# Shaping a nanobody against the Doc toxin

A phenylalanine flanked by aspartates marks the largely helical site on this target, the death on curing protein (Doc toxin) from Leptolyngbyaceae. All structures and binding outcomes here are computed predictions, not measurements.

Target sequence: MFEVIWLPVALDDLDRQFDFLNEKNADAADRAVRAILNASASLSNAPERGLLIPNTDQRKLRVFFGKYGYMLYYRIENQQVFILRVHHGREQRL

Starting nanobody: QVQLQESGGGLVQAGSSLRLACAATGSVVGIGRAGWYRQAPGKQRGMVAIIRRDGSTGYADSVKGRFTISRDNAKNTVYLQMNSLKPEDTATYYCHAFLQILSNGVVLHEPYWGQGTQVTVSS

Backbone model:
């Protein structure tokens, strides 16, 4: 099992995603954050299932939620998964 | 069991002050981003005040200058000081926080809502 570790900048990203939705719908904000946290926790098993970003050691994993969802950016090192960023689907780069 | 519990609500006259507390209990090792929200009957739950991981704060326009949010990391507690209360402040007040919890030797970052505390302001 891999240990999943959130970097401070990724926690800031998560807070920002919660704040944005919570202005509109608190229940949706709770569900979105839970979906993101569940997806990150799933990386403790089979962390290589996210798409490798070309010419980097980083991977991305789609989080399905609502119309656009979210993208988790992470890397794997020494039996650990480091969560680097969380982007909303409309904000993600291709 | 990790929980957030609000306290400090009650019935007061307009112009009075109240201090709400939101205590995190259980295997909690820290509080990150937290906030106070309120919901009056027939309305959506709305943000009142937030305190971010870095300690910066934000307030709804309707409470600026009257309400102050703070966090005591030693007590794992978030506070809302409410001054110059108005009948329009009548609502159930909820706290929300991202808690750092210890589970099987690992620190997790998890969101929690409290159960709510009633604040009633009479004219």
């Amino acid at each position: 099992m891999f240990e999943v570790i959130w970097l401070p900048v990724a926690l800031d990203d998560l807070d920002r995603q919660f704040d944005f939705l919570n202005e509109k719908n608190a229940d949706a904000a709770d569900r979105a954050v839970r979906a993101i946290l569940n997806a990150s926790a799933s990386l403790s098993n089979a962390p290589e299932r996210g798409l490798l970003i070309p010419n980097t050691d980083q991977r991305k994993l789609r989080v399905f939620f609502g119309k656009y969802g979210y993208m988790l950016y992470y890397r794997i090192e020494n039996q650990q998964v480091f969560i680097l960023r969380v982007h909303h689907g409309r904000e993600q780069r291709l | 069991q990790v929980q957030l519990q609000e306290s400090g609500g009650g019935l007061v006259q307009a112009g009075s002050s109240l201090r709400l507390a939101c205590a995190a209990t259980g295997s909690v090792v820290g509080i990150g981003r937290a906030g106070w929200y309120r919901q009056a009957p027939g309305k959506q739950r709305g943000m009142v005040a937030i305190i971010r991981r870095d300690g910066s704060t934000g307030y709804a326009d309707s409470v600026k200058g009257r309400f102050t949010i703070s966090r005591d990391n030693a007590k794992n507690t978030v506070y809302l000081q409410m001054n110059s209360l108005k009948p329009e402040d009548t609502a159930t007040y909820y706290c929300h926080a991202f808690l750092q919890i210890l589970s099987n030797g690992v620190v997790l970052h998890e969101p929690y809502w409290g159960q709510g505390t009633q604040v009633t302001v009479s004219s």

Numbering runs sequentially along each chain, without an antibody scheme. Each candidate is made from and compared with the reference, the best design so far. Replacements are always in the binder.

## R33->I + H109->A

Problem: Does predicted binding rise after R33->I + H109->A?

Solution: No, it falls. In CDR1, isoleucine still lies against target D15 and F18 but cannot keep arginine's salt bridge to target D19. In CDR3, alanine only grazes target L11, where histidine rested. Either loss may outweigh the gains elsewhere, which include a salt bridge from binder R52 to target D19.

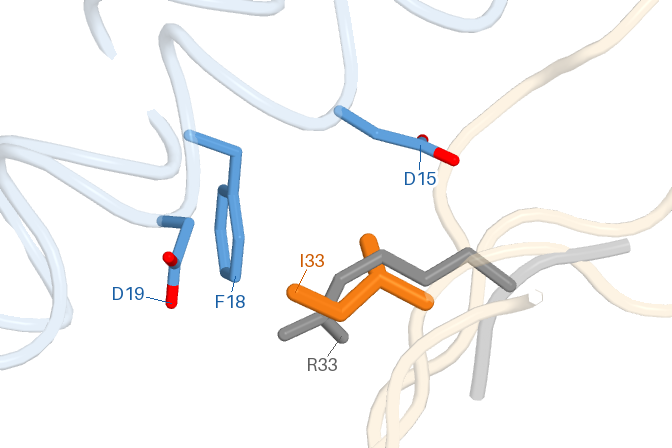
R33->I, with the old side chain gray, the new one orange, and target D15, F18 and D19 blue. Only one of the repeated predictions is pictured each time, with dashes for its possible hydrogen bonds; some don't hold up in repeat predictions, and the text doesn't count them.

## I50->Y + R53->K

Problem: Would I50->Y + R53->K leave binding unaffected?

Solution: No, predicted binding drops. Both positions are in CDR2. Binder R53 lies against target L11 and pairs with target D12, whereas neither new residue makes a lasting contact. Lysine may lack arginine's reach and forked tip, though the bulky tyrosine could also be responsible.

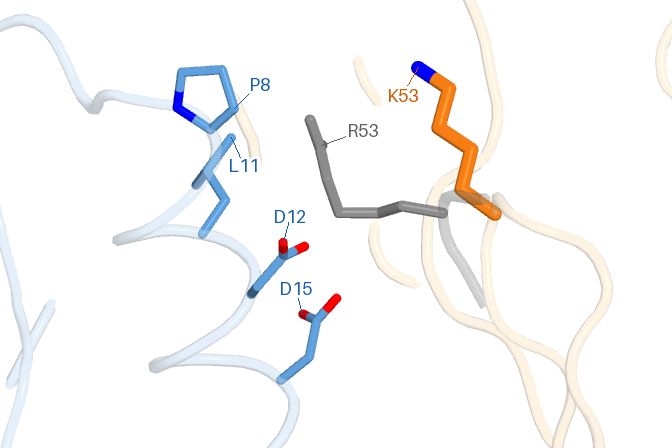
R53->K beside target P8, L11, D12 and D15.

## S103->V

Problem: Is binding diminished in the S103->V candidate?

Solution: No, it is predicted to stay about the same. Neither serine nor valine at this CDR3 position steadily touches the target. The starting design remains the reference.

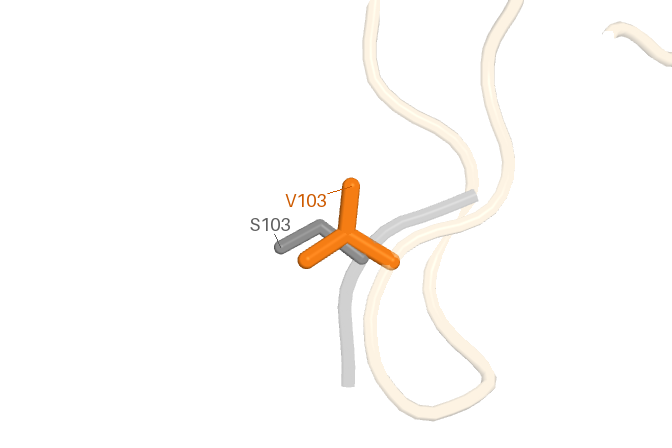
S103->V, with no target residue close enough to draw.

## Q100->K

Problem: What is the binding consequence of Q100->K?

Solution: Greatly enhanced predicted binding, and this candidate becomes the reference. Neither side chain at this CDR3 position holds a target contact. Elsewhere, binder P111 gains a backbone hydrogen bond to target R34, while binder W113 lets go of target D30. Added positive charge might suit this aspartate-rich site, but the contacts do not explain so large a gain.

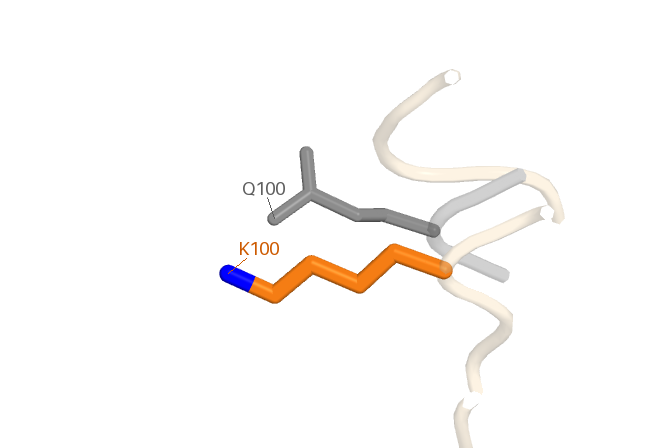
Q100->K, with no target residue near enough to show.

## R52->Y + H109->W

Problem: Would R52->Y + H109->W count as affinity maturation?

Solution: Yes, it matures predicted affinity, and both replacements carry forward. In CDR2, arginine only brushes target D19, while tyrosine rests on target D15 and D19 and hydrogen-bonds to the latter. In CDR3, tryptophan keeps histidine's contacts with target W6 and L11 and adds L37. Its larger ring plausibly covers this hydrophobic patch better, although the two contributions cannot be separated.

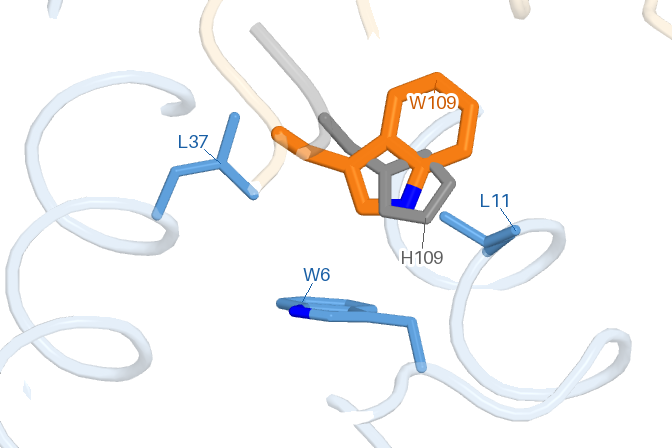
H109->W beside target W6, L11 and L37.

## R53->S + V106->M

Problem: Does R53->S + V106->M bind better or worse than the reference?

Solution: Far worse, by prediction. Serine gives up arginine's hydrogen bond to the target P8 backbone, its contact with target L11 and its salt bridge to target D12. Methionine in CDR3 meets target M1 more fully than valine does, which apparently cannot compensate.

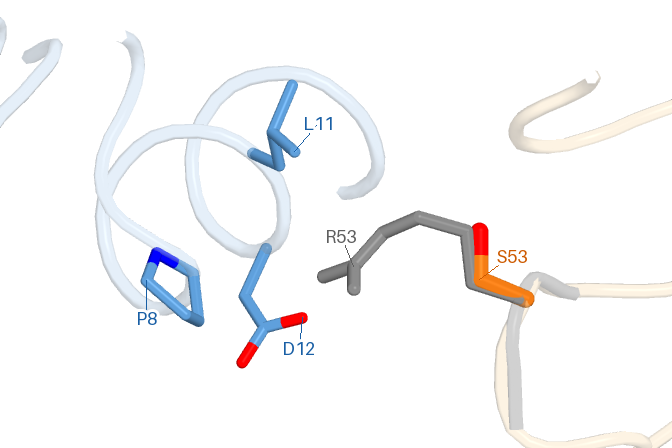
R53->S near target P8, L11 and D12.

## H96->I

Problem: Does binding rise after H96->I?

Solution: No, predicted binding falls sharply. Binder H96, in CDR3, sits against target F18 and hydrogen-bonds to target D30. Isoleucine offers neither a ring nor a polar group, a likely reason, but the candidate cannot be placed reliably enough to check.

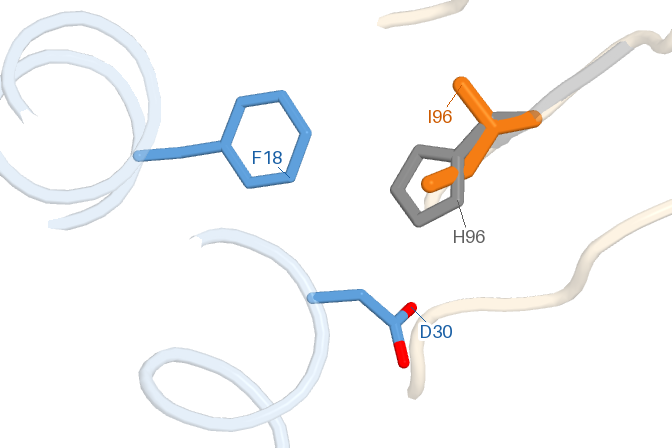
H96->I laid onto the reference pose, with target F18 and D30.

## R53->F + W109->F

Problem: Is it true that R53->F + W109->F leaves binding unaffected?

Solution: No, computed binding drops steeply. The pose shifts, and binder F53 meets target L11, L14, D15, V33 and L37 but forms no salt bridge. Target D12 instead lies near the like-charged binder D54. Binder F109 keeps target L37 and loses W6 and L11. The new hydrophobic contacts seem a poor trade for these changes.

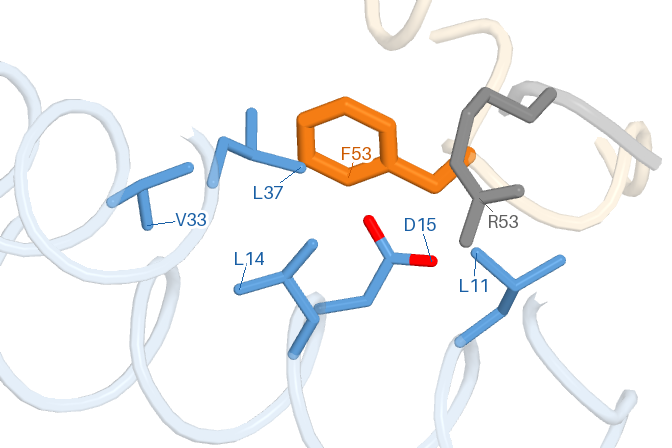
R53->F with target L11, L14, D15, V33 and L37, the old binder laid onto the new pose.

## Y112->T

Problem: Is binding diminished by Y112->T?

Solution: Yes, predicted binding is diminished. This CDR3 tyrosine has no lasting target contact, while threonine skims target R34 and binder E110 gains a salt bridge to that residue. These contacts do not account for the decline.

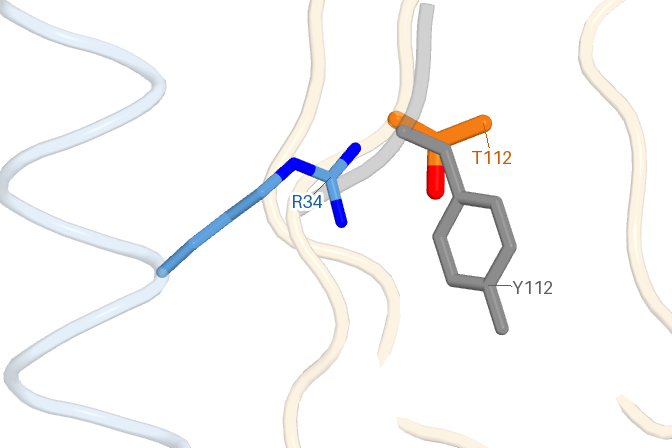
Y112->T near target R34.

## R33->N + F98->Y

Problem: What does R33->N + F98->Y do to binding?

Solution: It greatly reduces predicted binding, and no dependable pose emerges. Asparagine lacks the charge that pairs binder R33 with target D19. Binder F98, in CDR3, sits among target L14, F18 and V33, where an added hydroxyl may be unwelcome. Either replacement could be the cause.

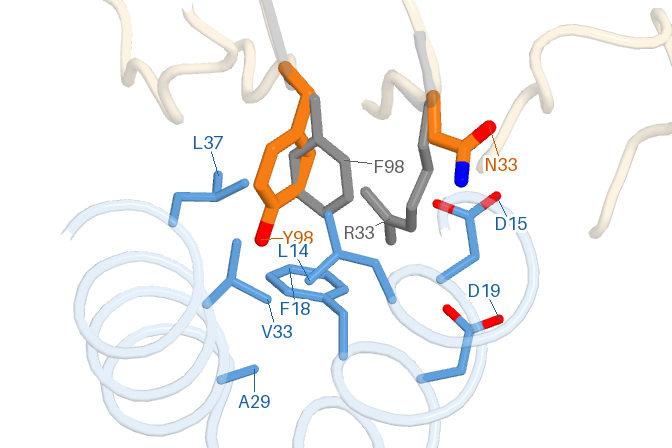
R33->N + F98->Y laid onto the reference pose, near target L14, D15, F18, D19 and V33.

## R53->N + P111->F

Problem: Is R53->N + P111->F an affinity-maturing change?

Solution: No, it severely erodes predicted affinity. Asparagine keeps target L11 but loses P8 and D12. In CDR3, phenylalanine trades proline's contact with target L37 for D30 and loses the backbone hydrogen bond to target R34. Binder Y37 also parts from target N22 and A26, so the disturbance spreads to the framework.

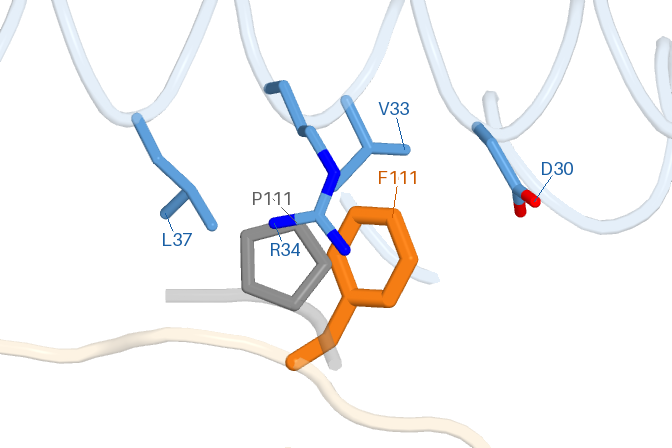
P111->F beside target D30, V33, R34 and L37.

## R53->P + F98->Y

Problem: Is binding better or worse with R53->P + F98->Y?

Solution: Far worse in the prediction, with the pose left uncertain. Proline cannot reproduce arginine's bonds to target P8 and D12 and may distort CDR2. Tyrosine again brings a hydroxyl toward hydrophobic target residues, but its own effect remains unknown.

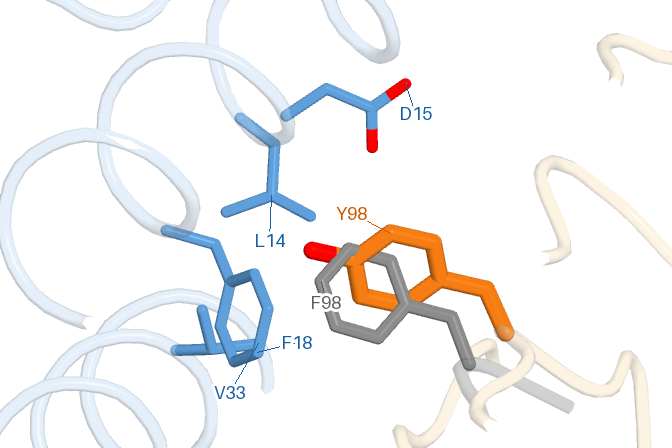
F98->Y near target L14, D15, F18 and V33.

## R33->L + F98->I

Problem: Does binding rise after R33->L + F98->I?

Solution: Yes, predicted binding rises, and this candidate becomes the reference. Leucine stays against target D15 and F18 without the D19 salt bridge, so that bridge appears dispensable here. Isoleucine keeps target V33 but loses L14 and F18, and binder P111 leaves target V33. The two smaller hydrophobic side chains may fit well together, but the contacts alone do not explain the gain.

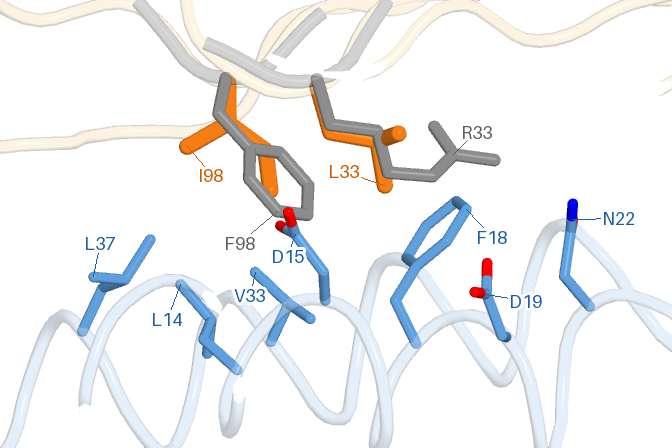
R33->L + F98->I near target L14, D15, F18, D19 and V33.

## I98->N

Problem: Would I98->N leave binding unaffected?

Solution: No, modelled binding drops heavily, and the binder's placement becomes unreliable. Binder I98 rests on target V33. Asparagine is similar in size but polar, which suggests that this position needs a hydrophobic side chain.

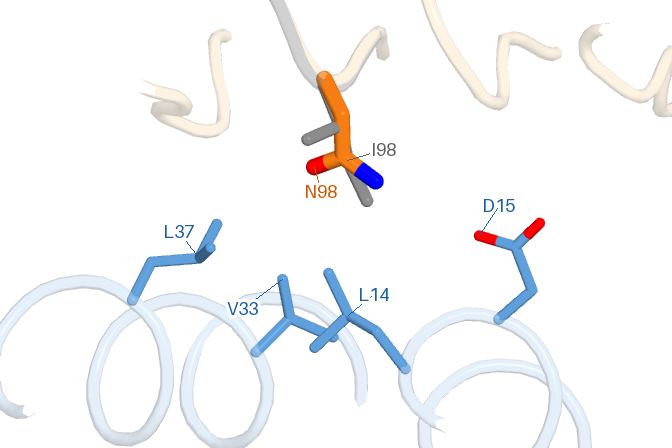
I98->N laid onto the reference pose, with target L14, D15, V33 and L37.

## E110->Q

Problem: Is binding diminished in the E110->Q candidate?

Solution: Yes, predicted binding is greatly diminished, with no trustworthy pose. Binder E110, in CDR3, only grazes target R34 and L37, too little to explain the loss. Since glutamine keeps the shape and removes the charge, attraction to target R34, a salt bridge partner in the starting design, may matter.

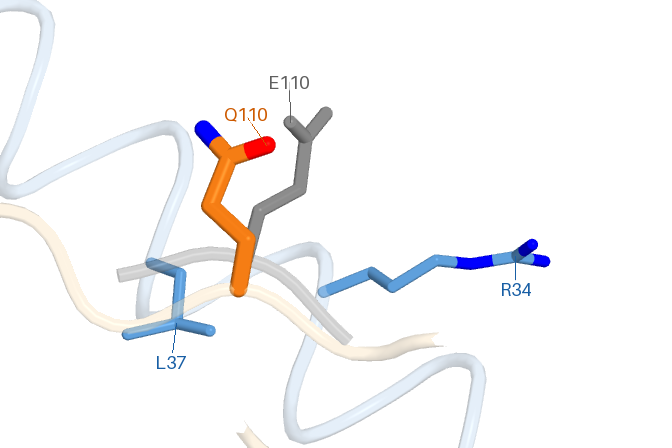
E110->Q near target R34 and L37.

## Y52->V + V106->A

Problem: What is the binding consequence of Y52->V + V106->A?

Solution: Much reduced predicted binding, in a different pose. Binder V52 touches target D15 and F18 but lacks tyrosine's hydrogen bond to target D19. Alanine loses the contact that binder V106 makes with target M1 in the reference. Both shorter side chains may contribute.

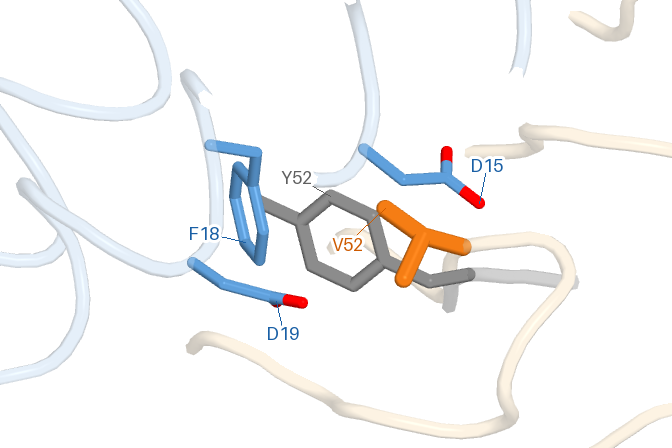
Y52->V with target D15, F18 and D19, the old binder laid onto the new pose.

## I98->F + N104->D

Problem: Would I98->F + N104->D mature affinity?

Solution: No, predicted affinity erodes badly, and the pose is unresolved. Phenylalanine contacts target L14, F18 and V33 in earlier references, so it is not unsuitable in itself, though it may fit poorly with binder L33. Alternatively, aspartate may repel the acidic site, even though binder N104, in CDR3, makes no steady contact.

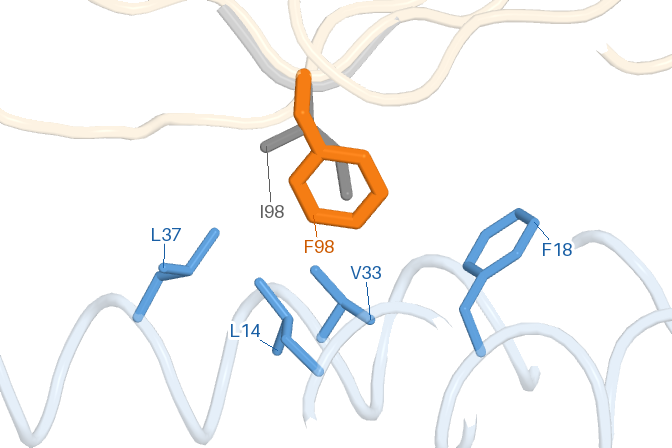
I98->F laid onto the reference pose, with target L14, F18, V33 and L37.

## R53->D + E110->S

Problem: Does R53->D + E110->S leave binding better or worse?

Solution: Far worse, as computed. The binder adopts another pose, with its D53 making no lasting contact and its S110 against target F18. Aspartate would likely repel arginine's partner, target D12, while serine removes the negative charge near target R34.

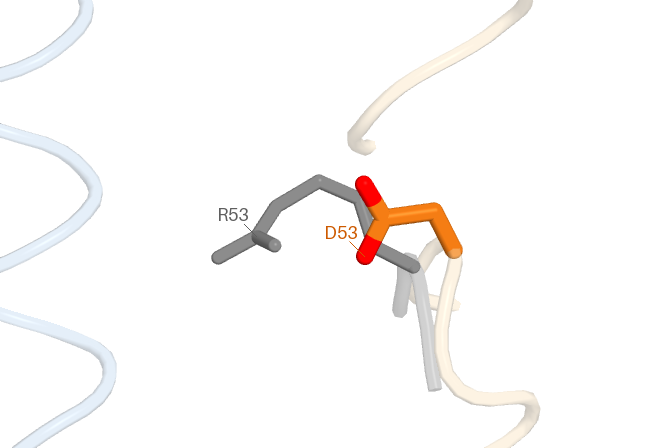
R53->D, the old binder laid onto the new pose, with no target residue close enough to draw.

## Y52->L + R53->Y

Problem: Does binding rise after Y52->L + R53->Y?

Solution: No, predicted binding falls a long way, and the new contacts cannot be read with confidence. Leucine cannot donate tyrosine's hydrogen bond to target D19, and tyrosine cannot form arginine's salt bridge to target D12, so CDR2 probably loses two polar anchors.

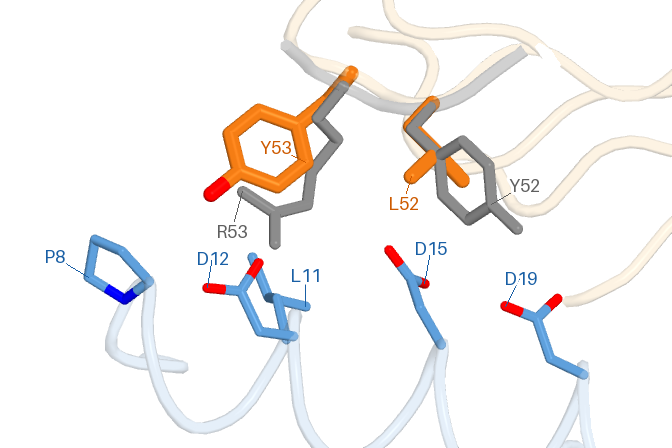
Y52->L + R53->Y laid onto the reference pose, with target P8, L11, D12, D15 and D19.

## The resulting design

The best design carries R33->L + R52->Y + F98->I + Q100->K + H109->W. It is predicted to bind far better than the start, with a confidently modelled interface.

Final sequence: QVQLQESGGGLVQAGSSLRLACAATGSVVGIGLAGWYRQAPGKQRGMVAIIYRDGSTGYADSVKGRFTISRDNAKNTVYLQMNSLKPEDTATYYCHAILKILSNGVVLWEPYWGQGTQVTVSS

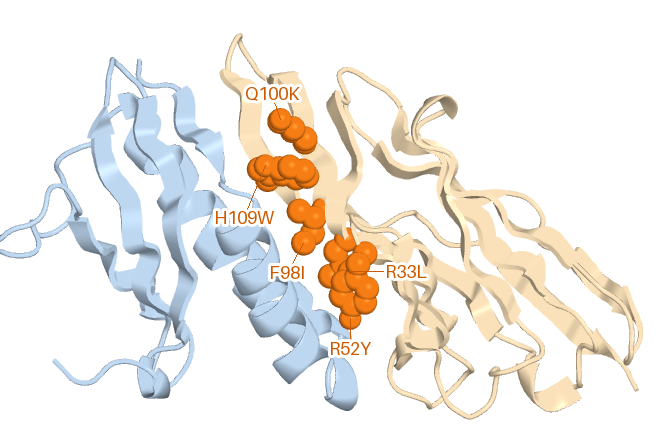
The whole final complex, with the target pale blue, the binder pale orange and side chains that differ from the start as orange spheres.

## What does this target want from a binder?

Along the target's acidic residues, the predictions favor specific polar partners: binder R53 for target D12 and the P8 backbone, binder Y52 for target D19, and binder H96 for target D30. Every candidate replacing R53 fares worse, though each also carries a second replacement.

On the hydrophobic surface, they favor binder L33 against target F18, binder I98 against target V33, and binder W109 across target W6, L11 and L37. Binder P111 holds target R34, while framework Y37, Q44, R45 and W113 meet target N22, N25, D27 and D30, respectively. Binder K100 and E110 are strongly favored despite little or no direct contact.

The predictions argue against a polar side chain at binder position 98, an aliphatic one at 96, neutralizing E110, or shrinking Y112 to threonine. They also caution against giving up CDR2's polar bonds for more hydrophobic contact.